Tuning a nanobody against a DUF4279 protein

The target is a DUF4279 domain-containing protein, possibly just one domain of it. The site spans several beta strands and nearby loops, mixing hydrophobic side chains with charges of both signs.

Target sequence: MSAFRIYLRVVSQSLQPEEISKRLEAEPDKSTSIGSRRRPQSPPRSHATWIRHARPARGCARPEELEPLVVGWGRDLAGALGRLVGSGEAVVSLVIVQEIRDLDDPQQKDIFLGADLMSWMGEARASLDIDQYVYHECGGESEGDVP

Starting nanobody sequence: QVQLQESGGGLVQAGGSLRLSCAASERGLYIIRMGWFRQGPGKEREFAAAIYEDDDDTYYADSVKGRFTISRDNDKNTVYLQMNSLKPDDTAVYYCAAKTIRFDTGRGRPIFDYYWGQGTQVTVSS

Predicted complex (target, then binder):
């Protein structure tokens, strides 16, 4: 069984997550603030993060199910993201996490990005960041993931 | 520059437990994820476990799922790998790995960097 996960990651060196939410007219699933510290003596974080997941209707997503979820966030969000990137206030990535247990199965390894998703990402000025995890069973070849 | 320092390896009998730690040195870095790979004698390096900063999502290779648990402390610069029910086949050098993001401030786009630790030996005797 393979799974895909897609999420939007917005990172800013100048905007706190609350301001990002105001500009996007949307709420994150998770965020971190500029100036927050892991411990009192740690250096403060120089970045804010703002994360929103594309959530499938089922527990195990196929790639074609996740693309409409992102497009369904709407073009107003894409436009707002694009303005943040264009002004230099944020960097936007769409992250795909892919688990591959059988490299001979195209449903696990192939990546297809439709025109609607690509148009949405272009308006958002988003980068694509794909994380792949390749698993092998004992007795066969093993392949390492890039960290 | 990030340095990853593993600790907690050693010799343990089958059925036993070990906890590995990986501390990342960090100045002005955003660590997107940290994880563990392992390389057994005569084998290719293989993925074991990973944890994401953004949402604490975890991923495990099938060979360790249910026995190993990856976790992060509250400062998010240290991860742990709790290894239970160890088998001789778990004998390997365990490597910590991290993916970080920086901005190219002139271009408004991410730069990703990848780091590996030096490894810590885990030996499981029968």
């Amino acid at each position: 069984m393979s799974a895909f996960r897609i999420y939007l990651r917005v990172v800013s060196q100048s905007l706190q997550p609350e301001e990002i939410s105001k500009r996007l007219e949307a709420e994150p699933d998770k965020s971190t603030s500029i100036g927050s510290r892991r411990r009192p003596q740690s250096p403060p974080r120089s970045h804010a993060t703002w994360i929103r997941h594309a959530r499938p209707a089922r527990g195990c997503a196929r790639p074609e199910e996740l693309e409409p979820l992102v497009v369904g966030w709407g073009r107003d969000l894409a436009g707002a993201l694009g303005r943040l990137v264009g002004s230099g206030e944020a960097v936007v990535s769409l992250v795909i996490v892919q688990e591959i247990r059988d490299l001979d199965d195209p449903q696990q390894k192939d990546i297809f990005l439709g025109a609607d998703l690509m148009s949405w990402m272009g308006e958002a000025r988003a980068s694509l960041d794909i994380d792949q995890y390749v698993y092998h069973e004992c007795g066969g070849e093993s392949e390492g993931d890039v960290p | 520059q990030v340095q990853l320092q593993e600790s907690g390896g050693g010799l343990v009998q089958a059925g036993g437990s070990l906890r590995l730690s990986c501390a990342a040195s960090e100045r002005g870095l955003y660590i997107i994820r940290m994880g563990w790979f392992r390389q057994g004698p005569g084998k290719e390096r293989e993925f074991a476990a990973a944890i994401y900063e953004d949402d604490d999502d975890t991923y495990y290779a099938d060979s360790v799922k249910g026995r190993f648990t990856i976790s992060r402390d509250n400062d998010k610069n240290t991860v742990y790998l709790q290894m239970n029910s160890l088998k001789p086949d778990d004998t390997a050098v365990y490597y910590c790995a991290a993916k970080t993001i920086r901005f190219d401030t002139g271009r408004g786009r991410p730069i990703f960097d990848y780091y590996w630790g030096q490894g810590t030996q885990v030996t499981v005797s029968s």

All structures and binding effects described here are computed predictions, and none has been measured. Residues are numbered sequentially along each chain, without an antibody numbering scheme. Every change is made in the binder, on the best design so far, called the baseline.

1. L29E and Y30E put two acids into CDR1. Binder L29 has no steady contact, while Y30 rests against target V11 and T49. The prediction is that this is probably a worse binder, so the starting design stays. The variant cannot be placed reliably on the target, leaving no new contacts to read. A charge beside hydrophobic V11 may be costly, but either change could be responsible.

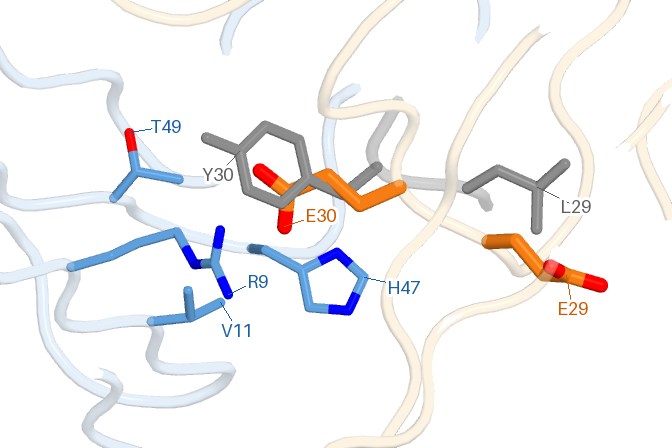
Y30E and L29E are laid onto the starting pose near target R9, V11, H47 and T49, with old side chains gray, new ones orange and target residues blue. In every panel, a dashed line is a polar contact in that particular model; a bond that most other predictions lack is treated as absent in the text.

2. D55S in CDR2 comes with I101L in CDR3. Binder D55 forms a salt bridge with target R5, and I101 has no consistent partner. Against the baseline, the pair raises predicted affinity, and both are carried forward. S55 only grazes target K30, and L101 brushes target R9 and V91. Trading a salt bridge for such faint contacts does not explain the gain.

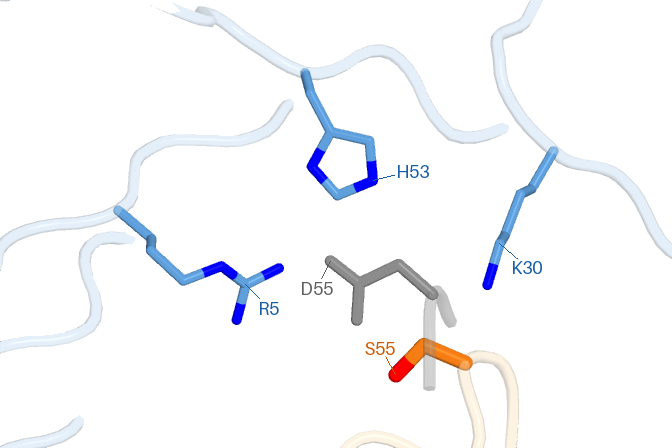
D55S is shown with target R5, K30 and H53.

3. F103K replaces a CDR3 ring that lies against target V11, S12, Q13, H47 and V91. The variant is predicted to be affinity-lowering and is dropped. Of those partners the lysine keeps only V91, adding a hydrogen bond to the backbone of target G88. A flexible, charged chain probably covers this partly hydrophobic patch less well.

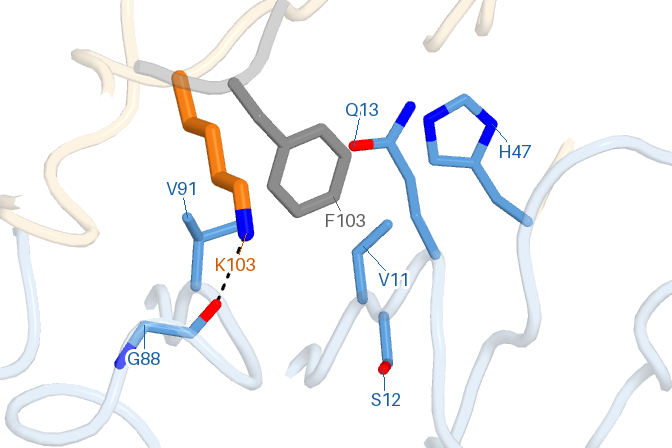
F103K is shown with target V11, S12, Q13, H47, G88 and V91.

4. R109Q removes a positive charge from CDR3, where the arginine just reaches target V91. The change improves computed affinity and joins the baseline. Glutamine touches V91 just as lightly, so the contacts offer no explanation. Shedding positive charge might help at a site with several arginines.

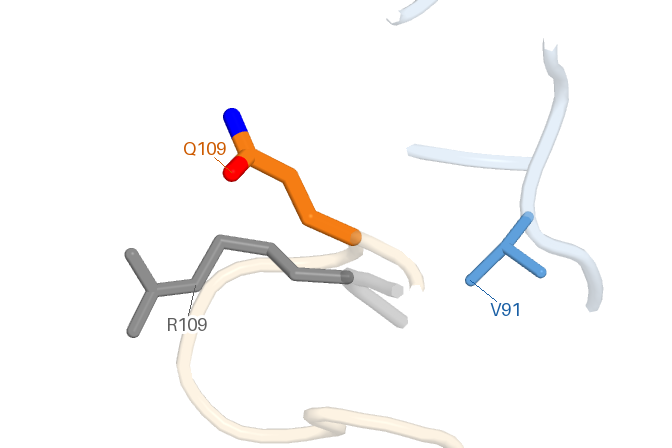
R109Q is shown beside target V91.

5. Y30V, D57L and G108N alter all three CDRs. Binder Y30 lies against target V11, H47 and T49, D57 pairs with target R5, and G108 skims target V85, A90 and V91. By prediction this is probably a better binder, and it becomes the baseline. V30 keeps only the H47 contact, L57 spreads over target R5, Y7 and H53, and N108 leans on target V85 while hydrogen bonding to the backbones of V85 and G86. Binder I32 and D54 also engage target R9, and binder S55 settles against target Y7. Broader packing and new hydrogen bonds plausibly outweigh the lost salt bridge, though no single change can take the credit.

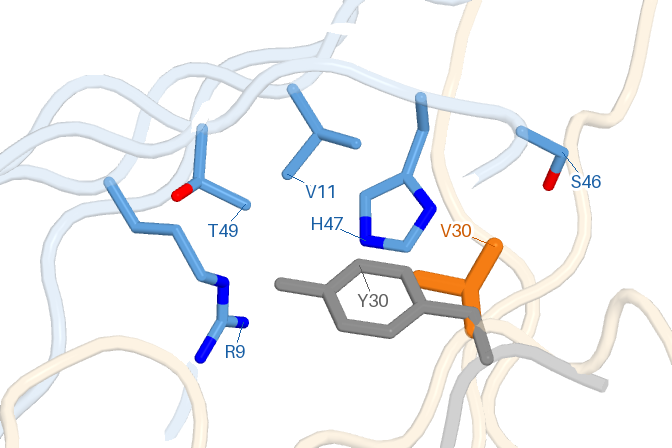
Y30V is shown with target R9, V11, S46, H47 and T49.

6. R33K, D56E and F103I come together. In CDR1, R33 forms a salt bridge with target D131 and a hydrogen bond with target Y133. In CDR2, D56 touches target K30, while binder F103 covers target V11, S12, Q13 and V91. Relative to the baseline, the set lowers predicted affinity and is discarded. K33 keeps both bonds and E56 gains a salt bridge with K30, but I103 holds only Q13 and V91. The pose shifts, and binder L57 loses target Y7 and H53. That lost packing may be the cost, though its cause is not isolated.

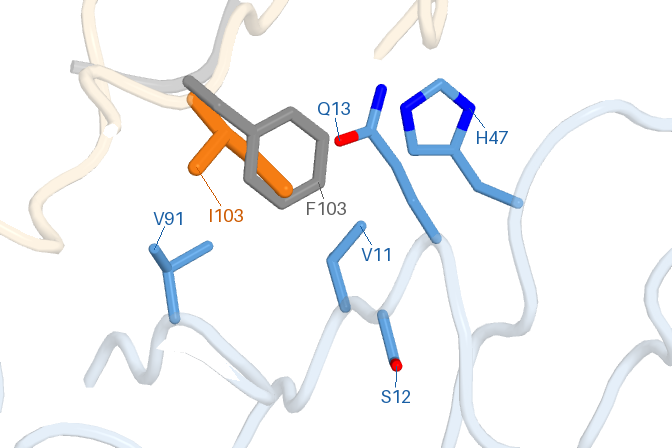
F103I is shown with target V11, S12, Q13, H47 and V91.

7. Y59W and F112L exchange two aromatic residues. In CDR2, Y59 sits on target V97, E99 and Y133, and in CDR3, F112 sits on target R9 and D129. The pair is modelled as affinity-lowering, so the baseline stands. W59 keeps its partners and adds target A3, whereas L112 hardly reaches its own. Hydrogen bonds from binder R33 to target Y133 and binder D54 to target K30 also disappear. Leucine may be too small here, or tryptophan may disturb its neighbors.

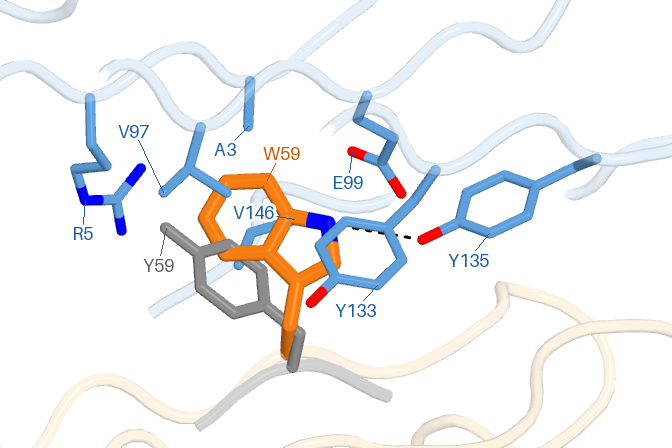
Y59W is shown with target residues including A3, V97, E99 and Y133.

8. Y59M and L101P replace the tyrosine on target V97, E99 and Y133 and a leucine that now rests on target V91. Together they greatly weaken predicted affinity, and neither is kept. M59 retains those partners and adds target R5, but P101 makes no stable contact, and binder N108 loses its hydrogen bond to target V85. Proline restricts the backbone and may distort CDR3, although losing the tyrosine ring could also matter.

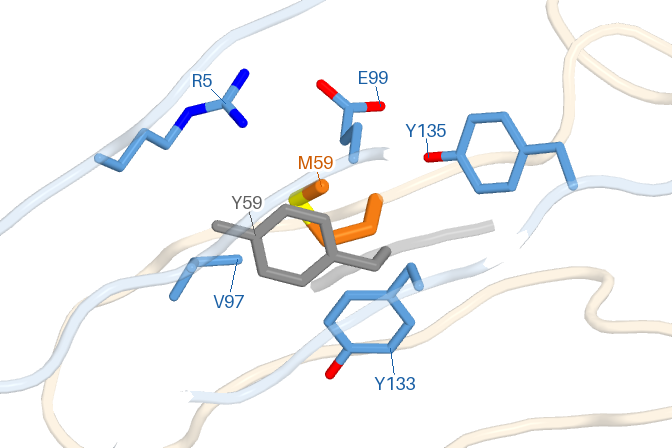
Y59M is shown with target R5, V97, E99, Y133 and Y135.

9. L29V shortens a CDR1 side chain that only brushes target H47. The computed verdict is that this is probably a neutral change, and the baseline stays. V29 has no lasting contact, and the backbone hydrogen bond between binder D54 and target K30 is lost. Neither contact seems to contribute much.

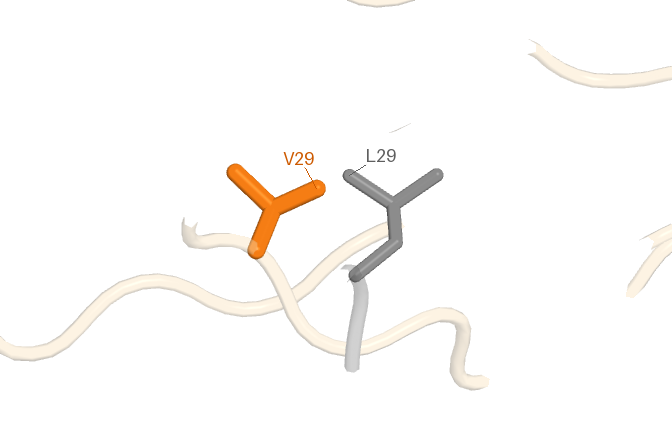
L29V is shown with no target residue close enough to draw.

10. L101D puts an acid where the CDR3 leucine meets target V91. Compared with the baseline, it lowers predicted affinity and is set aside. D101 gains a salt bridge with target R9 but gives up V91, and binder N108 and Q109 lose hydrogen bonds to the target backbone at G86 and R125. A nonpolar side chain here probably helps seat the loop.

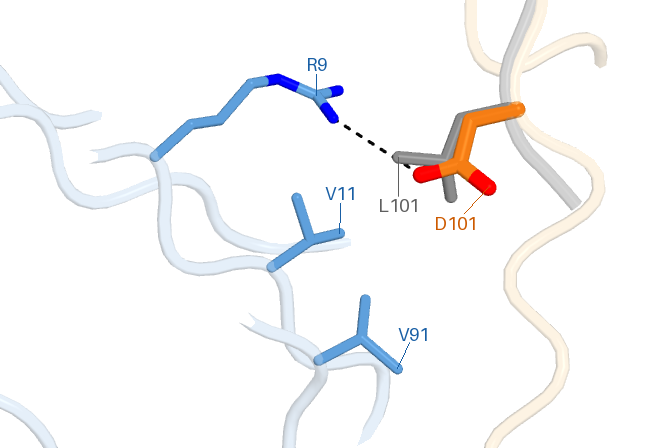
L101D is shown with target R9, V11 and V91.

11. L29V, R33K and F103I are combined. Binder L29 grazes target H47, R33 bonds to target D131 and Y133, and F103 covers target V11, S12, Q13 and V91. The variant is predicted to be affinity-preserving and does not replace the baseline. In a shifted pose, V29 skims target S46 and H47, K33 keeps both bonds, and I103 contacts target V11, Q13, H47 and V91. Similar chemistry appears to suffice. This casts suspicion on D56E in variant 6, although L29V also distinguishes the two.

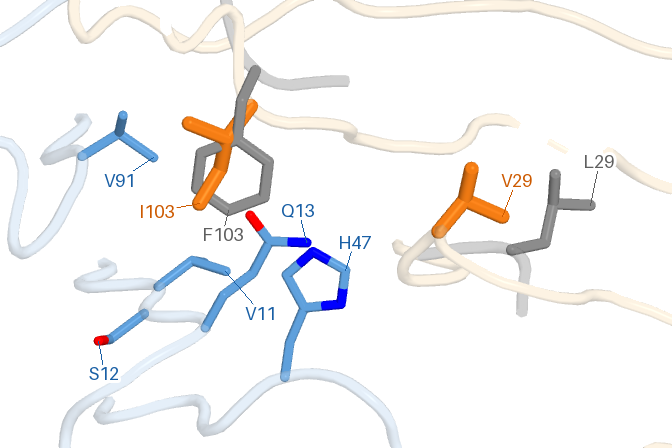
F103I and L29V are shown with target V11, S12, Q13, H47 and V91.

12. P110L replaces a CDR3 proline nestled against target V91 and S127. It weakens modelled affinity, so proline stays. L110 keeps V91 but loses S127. Some packing appears elsewhere, but binder I32 leaves target R9, R33 loses its hydrogen bond to target Y133, and E53 loses a salt bridge with target R45. Proline's rigidity may hold the loop in a shape that suits the wider interface.

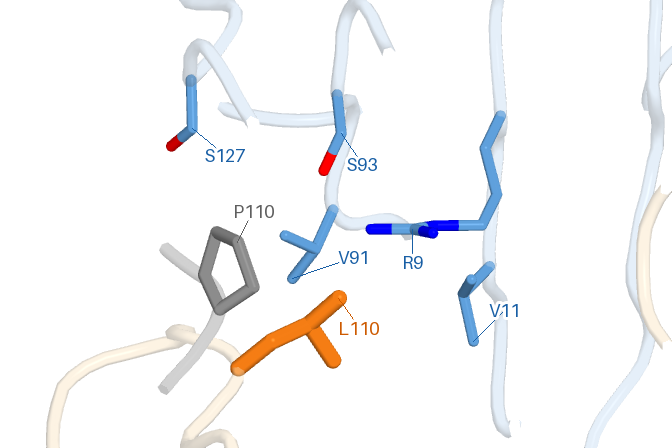
P110L is shown with target R9, V11, V91, S93 and S127.

13. G28L and R33I in CDR1 accompany L101I. Binder G28 makes a backbone hydrogen bond to target S46, R33 bonds to target D131 and Y133, and L101 touches target V91. The set is predicted to be probably neutral and is not adopted. L28 has no steady partner, I33 scarcely reaches the arginine's partners, and I101 grazes target R9, V11 and V91. The lost bonds may be dispensable, or offset by new packing between binder Y52 and target V97.

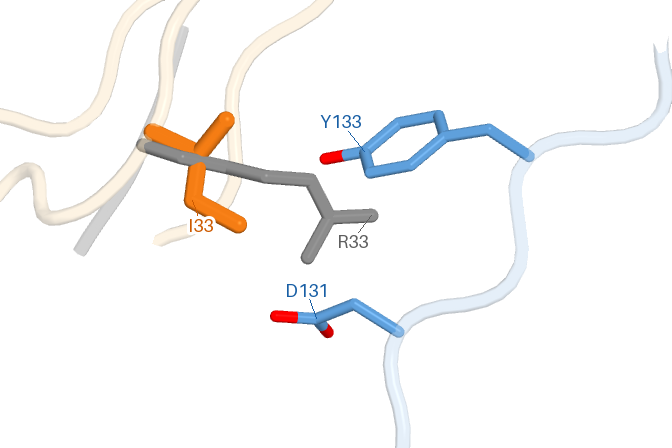
R33I is shown with target D131 and Y133.

14. Y52N and D54G in CDR2 come with L101I. Binder Y52 packs against and hydrogen bonds to target D131 and Y133. D54 contacts target I51, hydrogen bonds with target Y7 and K30, and forms a salt bridge with target R9, while L101 meets target V91. Against the baseline, predicted affinity falls sharply, and the variant is dropped. N52 hydrogen bonds to target Y7 and Y133 without the ring's packing, and G54 and I101 make only glancing contacts. Since L101I is tolerated in variant 13, the CDR2 pair is the likelier cause.

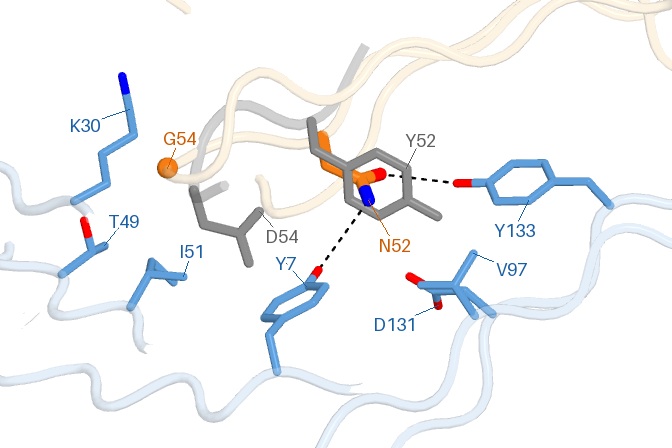
Y52N and D54G are shown with target residues including Y7, K30, I51, D131 and Y133.

15. F103I alone replaces the ring on target V11, S12, Q13 and V91. It is computed to be affinity-preserving, and the baseline keeps phenylalanine. The pose shifts, with I103 against target V11, Q13, H47 and V91. Taken with the lysine result, this suggests that the patch needs hydrophobic cover, which need not be aromatic.

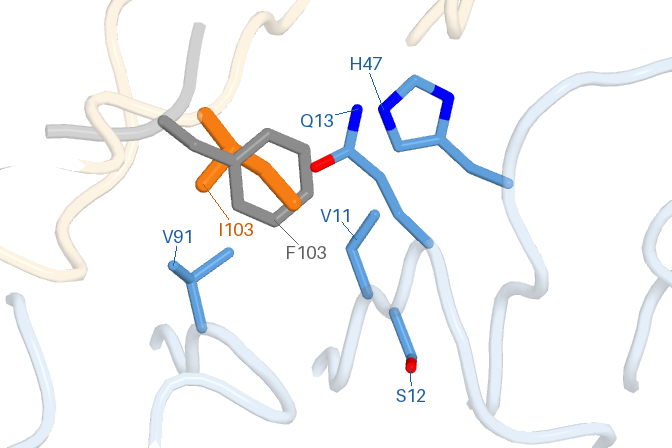
F103I is shown among target V11, S12, Q13, H47 and V91.

The best design is variant 5, which carries Y30V, D55S, D57L, I101L, G108N and R109Q. It is predicted to bind far better than the starting design, and its interface is modelled with confidence.

Final sequence: QVQLQESGGGLVQAGGSLRLSCAASERGLVIIRMGWFRQGPGKEREFAAAIYEDSDLTYYADSVKGRFTISRDNDKNTVYLQMNSLKPDDTAVYYCAAKTLRFDTGRNQPIFDYYWGQGTQVTVSS

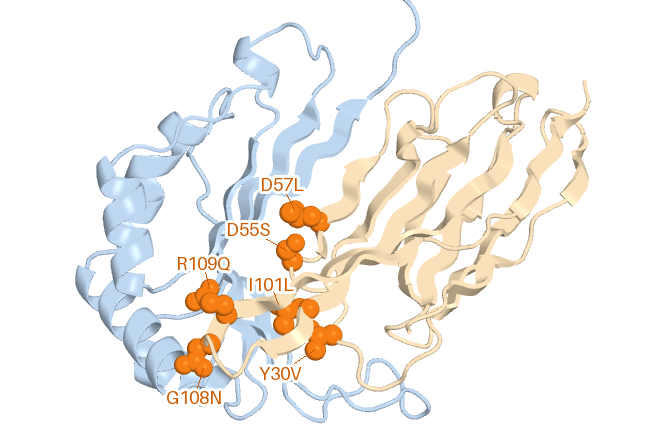
The final complex shows the target in pale blue and the binder in pale orange, with side chains that differ from the start as orange spheres.

What does this target want from a binder? Over the strands, the predictions favor keeping binder Y52 on target D131 and Y133, acidic D54 by target Y7 and R9, and Y59 on target V97 and E99, though all three are changed only in combinations. Binder K99 pairs with target D129 and D131, and framework F47 covers target Y133 and Y135, but neither is tested.

Around target V11 and V91, the predictions favor a nonpolar CDR3 surface: leucine or perhaps isoleucine at 101, phenylalanine or isoleucine at 103, and proline at 110. They prefer glutamine to arginine at 109 and, as parts of groups, binder V30, S55, L57 and the backbone-bonding N108.

They disfavor aspartate at 101, lysine at 103, paired acids at 29 and 30, and shrinking 52 and 54 together. An added salt bridge is no guarantee of better predicted binding here, especially when it comes at the expense of packing.